User: A helical lysine, reached by several binder side chains, marks this site on a RelE/ParE family type II toxin from Micrococcaceae.

The target is: MADQVKRQWRWYSPRNEGQPVAKRELLDLPKHGQGALIAAMKRYSTGSERSGEVKPIEDHLMELRTQVGNDPFRLIFFRDTPVHAIALHVFYKNQKKLPRQNKKIAKDRLKTWRQAHRDDVDTRD

The starting 64-residue minibinder is: SEEEEFEEYKPYALFFLEQGDYEMAEKIFLRAAKEDLDLNNPEDRKKFERFKKRLEELIEEYKQ

Backbone model:
């Protein structure tokens, strides 16, 4: 049945207030992409992710990878702590778009998120 | 049946309800339902309103 939650999802927002842009990106997907990513996020939150579903992509970034028919849906995230995962960028993987564009979006958001959330942590660069 | 259709959309909402995000739970459920319904069809529009009412009841249960 339902497993215990082992990780909690949080959602990127550019100003740490208002509606998180990553949630809006999820809402903009067709429902089959929404459903696939939600199921993958839930599996990740309970430690039951499927083989190949979570992959490191560079540095601290991770990717949830789902496929519905020929439609690949992706969520780039990072683990802020052992129990918090931050959803940075949600997208449909468009064959005509350069792959590095989505990575750049996620990298910029990670930088912004860290700056907004590091007020009680050691400030070494 | 209509009950089976509601149960199909319910998992979308539950993920966010469990996180206490009631606004997102409502948005994602209703958006998924709108993909399957033709709101220009009066029967579908009535069904959509029934789904919305049942969803609001579910959300209130989670707030308790």
């Amino acid at each position: 049945m339902a497993d215990q939650v082992k990780r909690q999802w949080r959602w990127y927002s550019p100003r740490n207030e208002g509606q998180p842009v990553a949630k809006r990106e999820l809402l903009d997907l067709p429902k089959h992409g929404q459903g696939a990513l939600i199921a993958a996020m839930k599996r990740y939150s309970t430690g039951s992710e499927r083989s190949g579903e979570v992959k490191p992509i560079e540095d601290h970034l991770m990717e949830l990878r789902t496929q519905v028919g020929n439609d690949p849906f992706r969520l780039i995230f990072f683990r802020d702590t052992p129990v918090h995962a931050i959803a940075l960028h949600v997208f449909y993987k468009n064959q005509k778009k350069l792959p590095r564009q989505n990575k750049k979006i996620a990298k910029d958001r990670l930088k912004t998120w860290r700056q907004a959330h590091r007020d009680d942590v050691d400030t070494r660069d | 049946s209509e009950e089976e259709e509601f149960e199909e959309y319910k998992p979308y909402a539950l993920f966010f309800l469990e996180q206490g995000d009631y606004e997102m739970a409502e948005k994602i459920f209703l958006r998924a339902a709108k993909e399957d319904l033709d709101l220009n069809n009066p029967e579908d529009r009535k069904k959509f309103e029934r789904f919305k009412k049942r969803l609001e009841e579910l959300i209130e249960e989670y707030k308790q």

How do they meet?

Expert: Two binder helices cover the target's Leu26, Leu27 and Ile38, flanked by its Lys23, Lys31 and Lys42. All structures and binding outcomes here are computed by a prediction model, not measured.

User: Is the pair of binder mutations D21W and E35S harmful or helpful to the complex?

Expert: Very harmful, the prediction says. The binder's loop residue Asp21 forms a salt bridge with target Lys23, while Glu35, on the second helix, hydrogen-bonds to the backbone of target Lys31. The variant has no reliable placement, and neither mutation can be blamed alone.

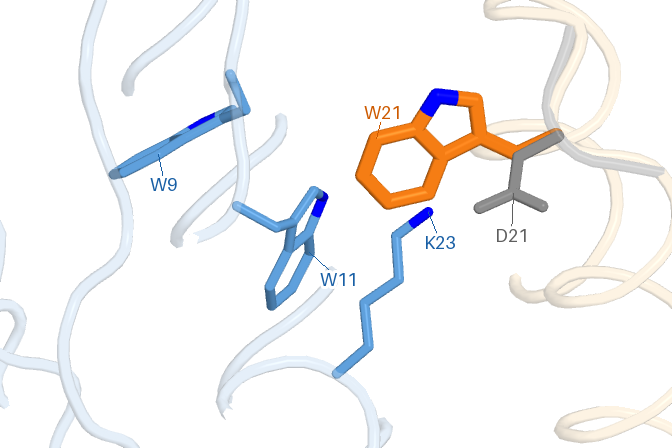
D21W, overlaid on the earlier pose near target Trp9, Trp11 and Lys23, with the old side chain gray, the new orange and target residues blue. Only one of the repeated predictions is pictured each time, with dashes for its possible hydrogen bonds; some don't hold up in repeat predictions, and the text doesn't count them.

User: How does Y12L compare with the running best, still the starting design?

Expert: Its predicted affinity is higher, so it becomes the running best. On the first helix, Tyr12 touches target Lys31, Gln34 and Gly35 and hydrogen-bonds to the Lys31 backbone. Leucine keeps only Gln34, while binder Phe16 gains target Lys23. A smaller side chain may let the helix settle better.

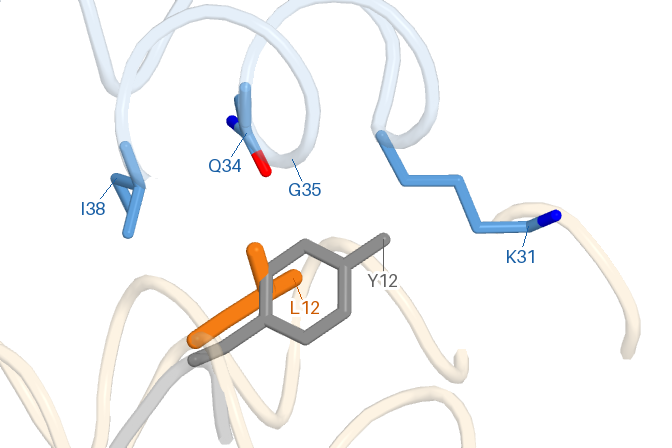
Y12L beside target Lys31, Gln34, Gly35 and Ile38.

User: Is the M24F variant a poorer binder than that?

Expert: No, it is predicted to bind better, and the mutation carries forward. Methionine and phenylalanine at this second-helix position both lie against target Lys23 and Leu27. The partners alone don't explain the gain, though a rigid ring may cover their hydrocarbon surfaces more fully.

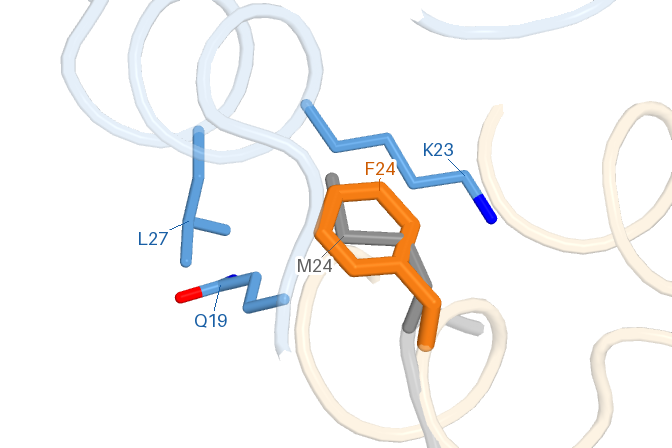
M24F beside target Gln19, Lys23 and Leu27.

User: Could E35K boost binding?

Expert: No, the model expects it to reduce binding. Glu35 rests on target Pro30 and Lys31 and bonds to the latter's backbone, whereas lysine just grazes target Leu27 and Leu29. Reversing the charge probably removes a hydrogen-bond acceptor and adds repulsion.

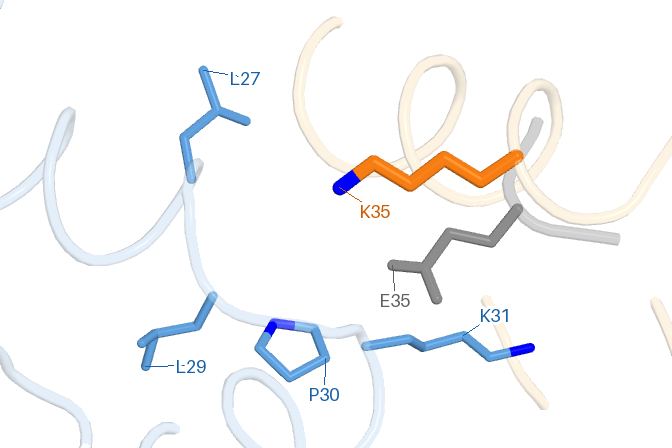
E35K beside target Leu27, Leu29, Pro30 and Lys31.

User: Does F15V harm or help?

Expert: It does severe harm in the prediction. Phe15, on the first helix, nestles against target Ile38, Met41 and Lys42. With valine no dependable complex emerges, perhaps because it is too short to fill that space.

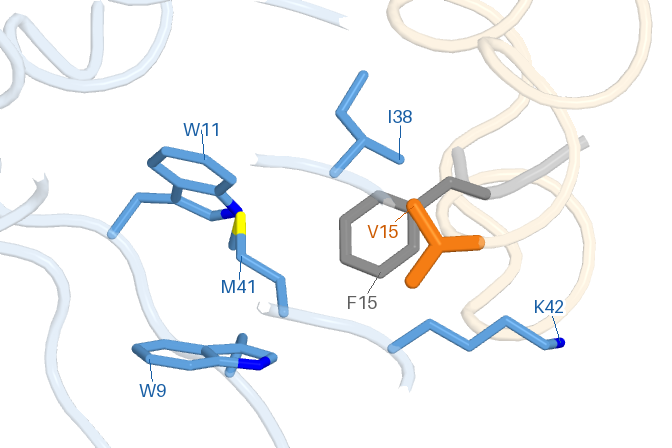
F15V beside target Trp9, Trp11, Ile38, Met41 and Lys42.

User: How does D36N measure up to the running best?

Expert: Its modelled affinity falls far short. Asp36, on the second helix, makes a salt bridge to target Lys31. Asparagine hardly reaches that lysine, and binder Glu8 loses its own bridge to it. The two side chains are similar in shape, which points to the charge.

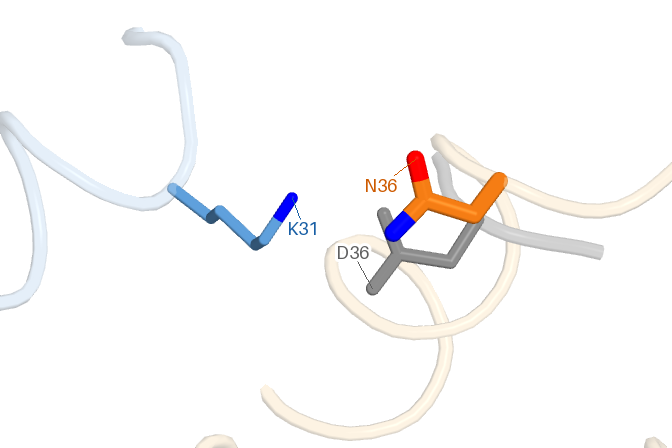
D36N beside target Lys31.

User: Is the R31F variant a poorer binder?

Expert: Yes, much poorer by prediction. The binder's Arg31, on the second helix, lies along target Leu27 and pairs with target Asp28. Phenylalanine offers neither charge nor hydrogen bonds, which may be why the variant's position becomes uncertain.

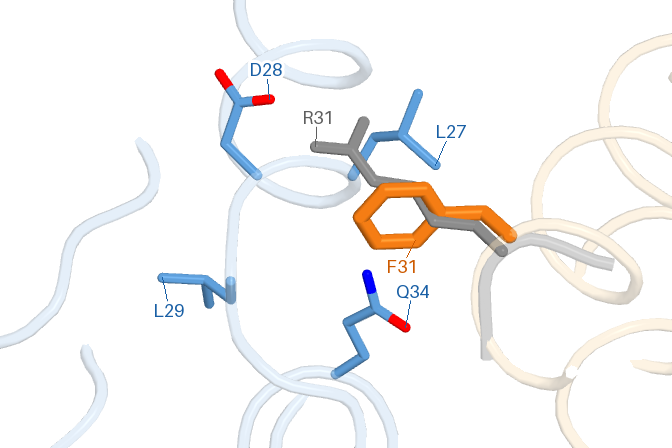
R31F, overlaid on the earlier pose near target Leu27, Asp28, Leu29 and Gln34.

User: Might F15H strengthen binding?

Expert: No, binding is expected to weaken. Histidine keeps target Ile38 but loses Met41 and Lys42. Like the valine result, this suggests the patch prefers a large, nonpolar side chain.

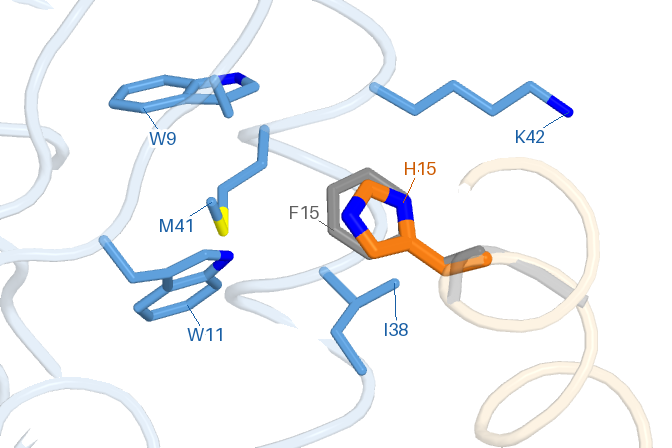
F15H beside target Trp9, Trp11, Ile38, Met41 and Lys42.

User: Is D36G harmful or helpful?

Expert: Predicted to be very harmful. Glycine removes the acid that pairs with target Lys31, and no trustworthy pose remains. It may also loosen the helix, but lost charge is what it shares with asparagine.

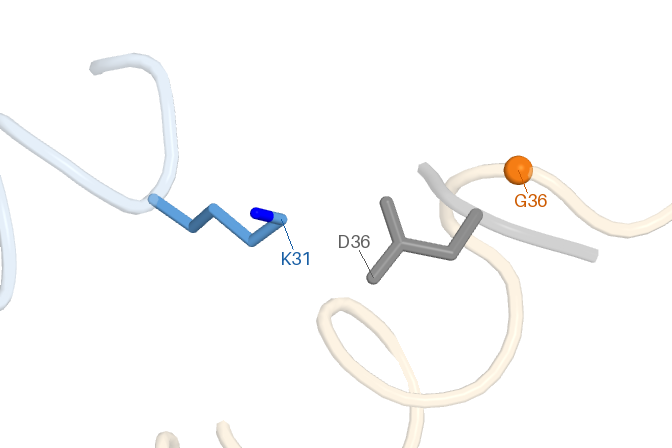
D36G, overlaid on the earlier pose near target Lys31.

User: How do F6Y and R31K together compare with the running best?

Expert: They outperform it in predicted affinity, and both are kept. The binder's new Lys31 gives up arginine's bridge to target Asp28, stays against target Leu27, and hydrogen-bonds to the backbones of Leu27 and Leu29. Binder Glu8 also packs closer to target Lys31. Position 6, on the first helix, has no lasting target contact either way. The backbone bonds are a plausible cause, but neither mutation is tested alone.

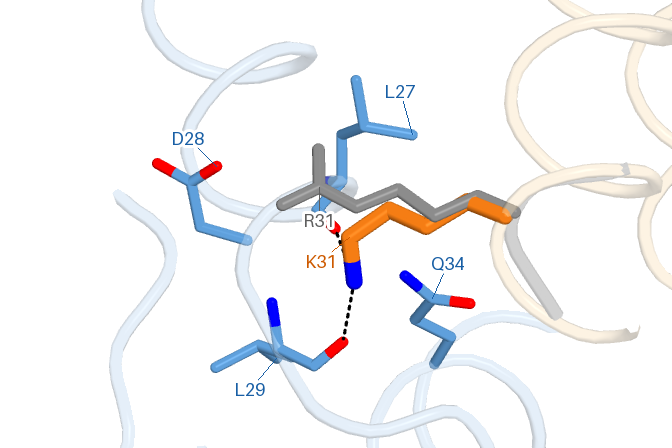
R31K beside target Leu27, Asp28, Leu29 and Gln34.

User: Does F24D make a poorer binder than this new running best?

Expert: Yes, the model rates it poorer. Phe24 now covers target Gln19, Lys23 and Leu27. Aspartate gains a hydrogen bond to Gln19 and a salt bridge to Lys23 but leaves Leu27, and binder Leu12, Lys27 and Ile28 each lose a contact. Although binder Phe16 picks up Leu27, the polar gains apparently cannot repay the lost packing.

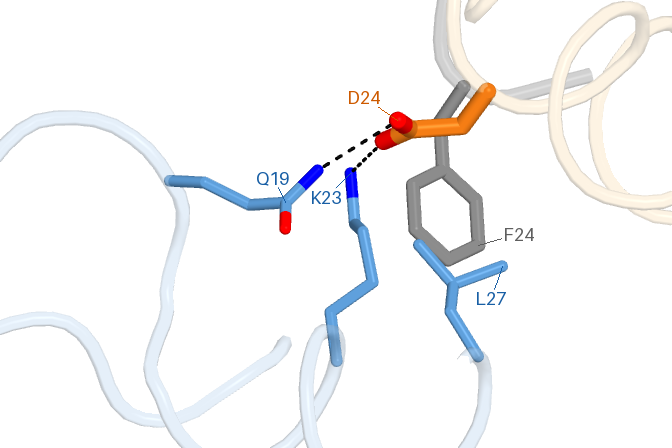
F24D beside target Gln19, Lys23 and Leu27.

User: Could D21G improve binding?

Expert: No, predicted binding drops sharply. The salt bridge to target Lys23 is gone, and the binder has no convincing placement. Both variants lacking Asp21 fare this way, suggesting that its charge, or its shaping of the loop, matters.

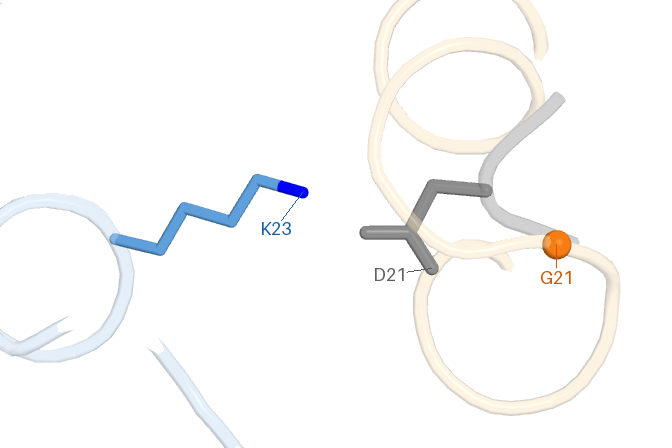
D21G, overlaid on the earlier pose near target Lys23.

User: Do E8L and F15Y together harm or help the complex?

Expert: They harm it greatly, as modelled. Glu8, on the first helix, bridges to target Lys31, whereas leucine holds no stable contact. Tyr15 keeps target Ile38 and Lys42 but loses Met41. Binder Leu12 also leaves target Ile38, and binder Ile28 leaves target Leu26. Either mutation could be responsible.

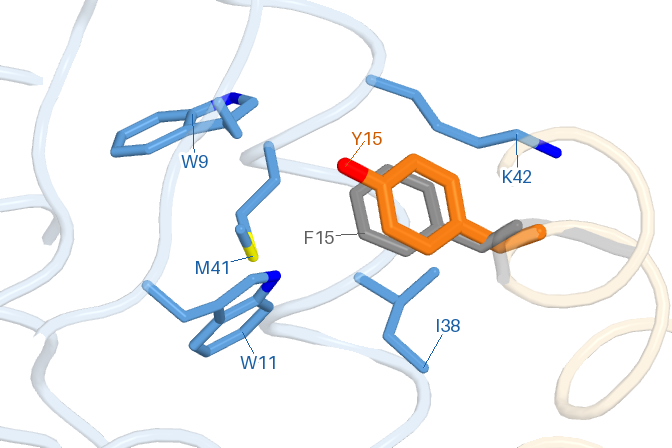
F15Y beside target Trp9, Trp11, Ile38, Met41 and Lys42.

User: Where does L12F stand against the running best?

Expert: Below it in predicted affinity. Leu12 now touches target Gln34 and Ile38. Phenylalanine adds target Lys31 and Gly35, and binder Phe16 gains Ile38, but binder Glu8 and Tyr9 lose their packing against that lysine. The ring seems to crowd out its neighbours.

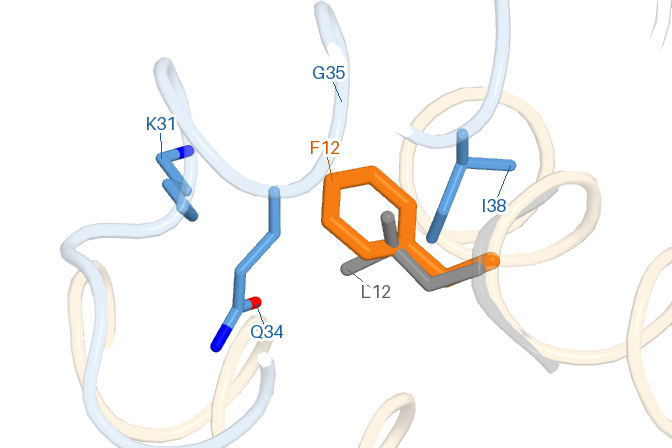
L12F beside target Lys31, Gln34, Gly35 and Ile38.

User: Is the L12Y variant, with the original tyrosine, a poorer binder?

Expert: Yes, far poorer in the prediction. Tyrosine regains its hydrogen bond to the target's Lys31 backbone but leaves Ile38. Binder Glu8 and Tyr9 again lose packing on that lysine, and binder Lys27 parts from target Leu27. The bond evidently does not make up for the bulk.

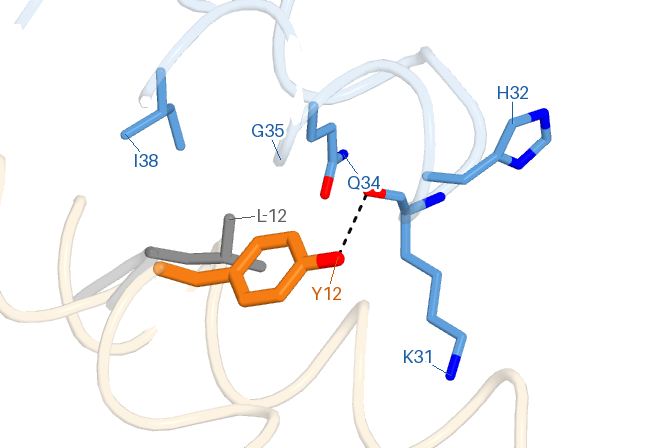
L12Y beside target Lys31, His32, Gln34, Gly35 and Ile38.

User: Could L12I boost binding?

Expert: No, predicted binding stays about level, and leucine remains. Isoleucine keeps target Ile38 and trades Gln34 for Gly35, consistent with this spot suiting a medium aliphatic side chain.

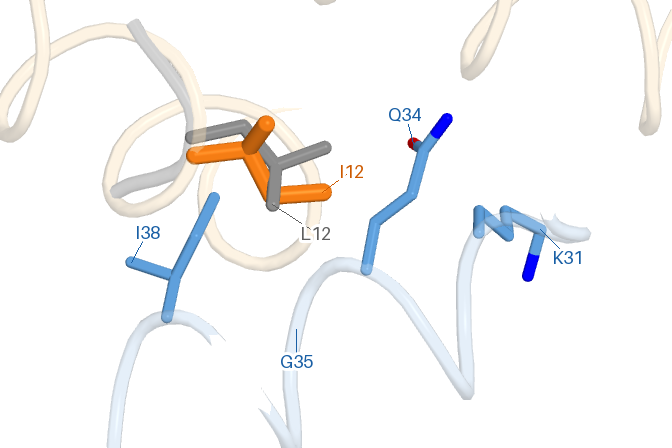
L12I beside target Lys31, Gln34, Gly35 and Ile38.

User: Which design is best overall?

Expert: The one carrying F6Y, Y12L, M24F and R31K. It is predicted to bind far better than the start, with a confidently modelled interface.

Its sequence is: SEEEEYEEYKPLALFFLEQGDYEFAEKIFLKAAKEDLDLNNPEDRKKFERFKKRLEELIEEYKQ

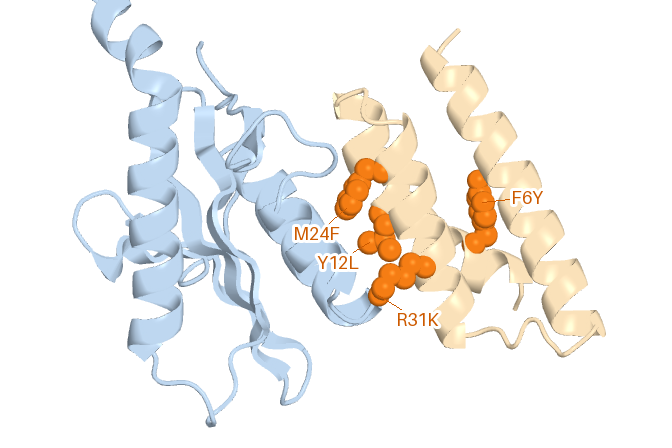
The final complex, with the target pale blue, the binder pale orange and side chains that differ from the start as orange spheres.

User: What does this target want from a binder?

Expert: The predictions favor a hydrophobic centre edged with acids. In the centre, they prefer phenylalanine at binder position 15, against target Ile38, Met41 and Lys42, and at 24, over target Lys23 and Leu27. Position 12 suits leucine or isoleucine. Binder Phe16 and Ile28 complete the patch, though neither is varied.

At the edges, they favor binder Asp21 facing target Lys23, and Glu35 and Asp36 around target Lys31. Binder Glu8 joins that cluster, but its own contribution is not isolated. Binder position 31 appears to need a long, positive hydrogen-bond donor, with lysine in the best design.

The predictions argue against removing or reversing those charges, placing rings at 12 or 31, and putting small or polar side chains at 15 or 24, even where the swap adds a hydrogen bond.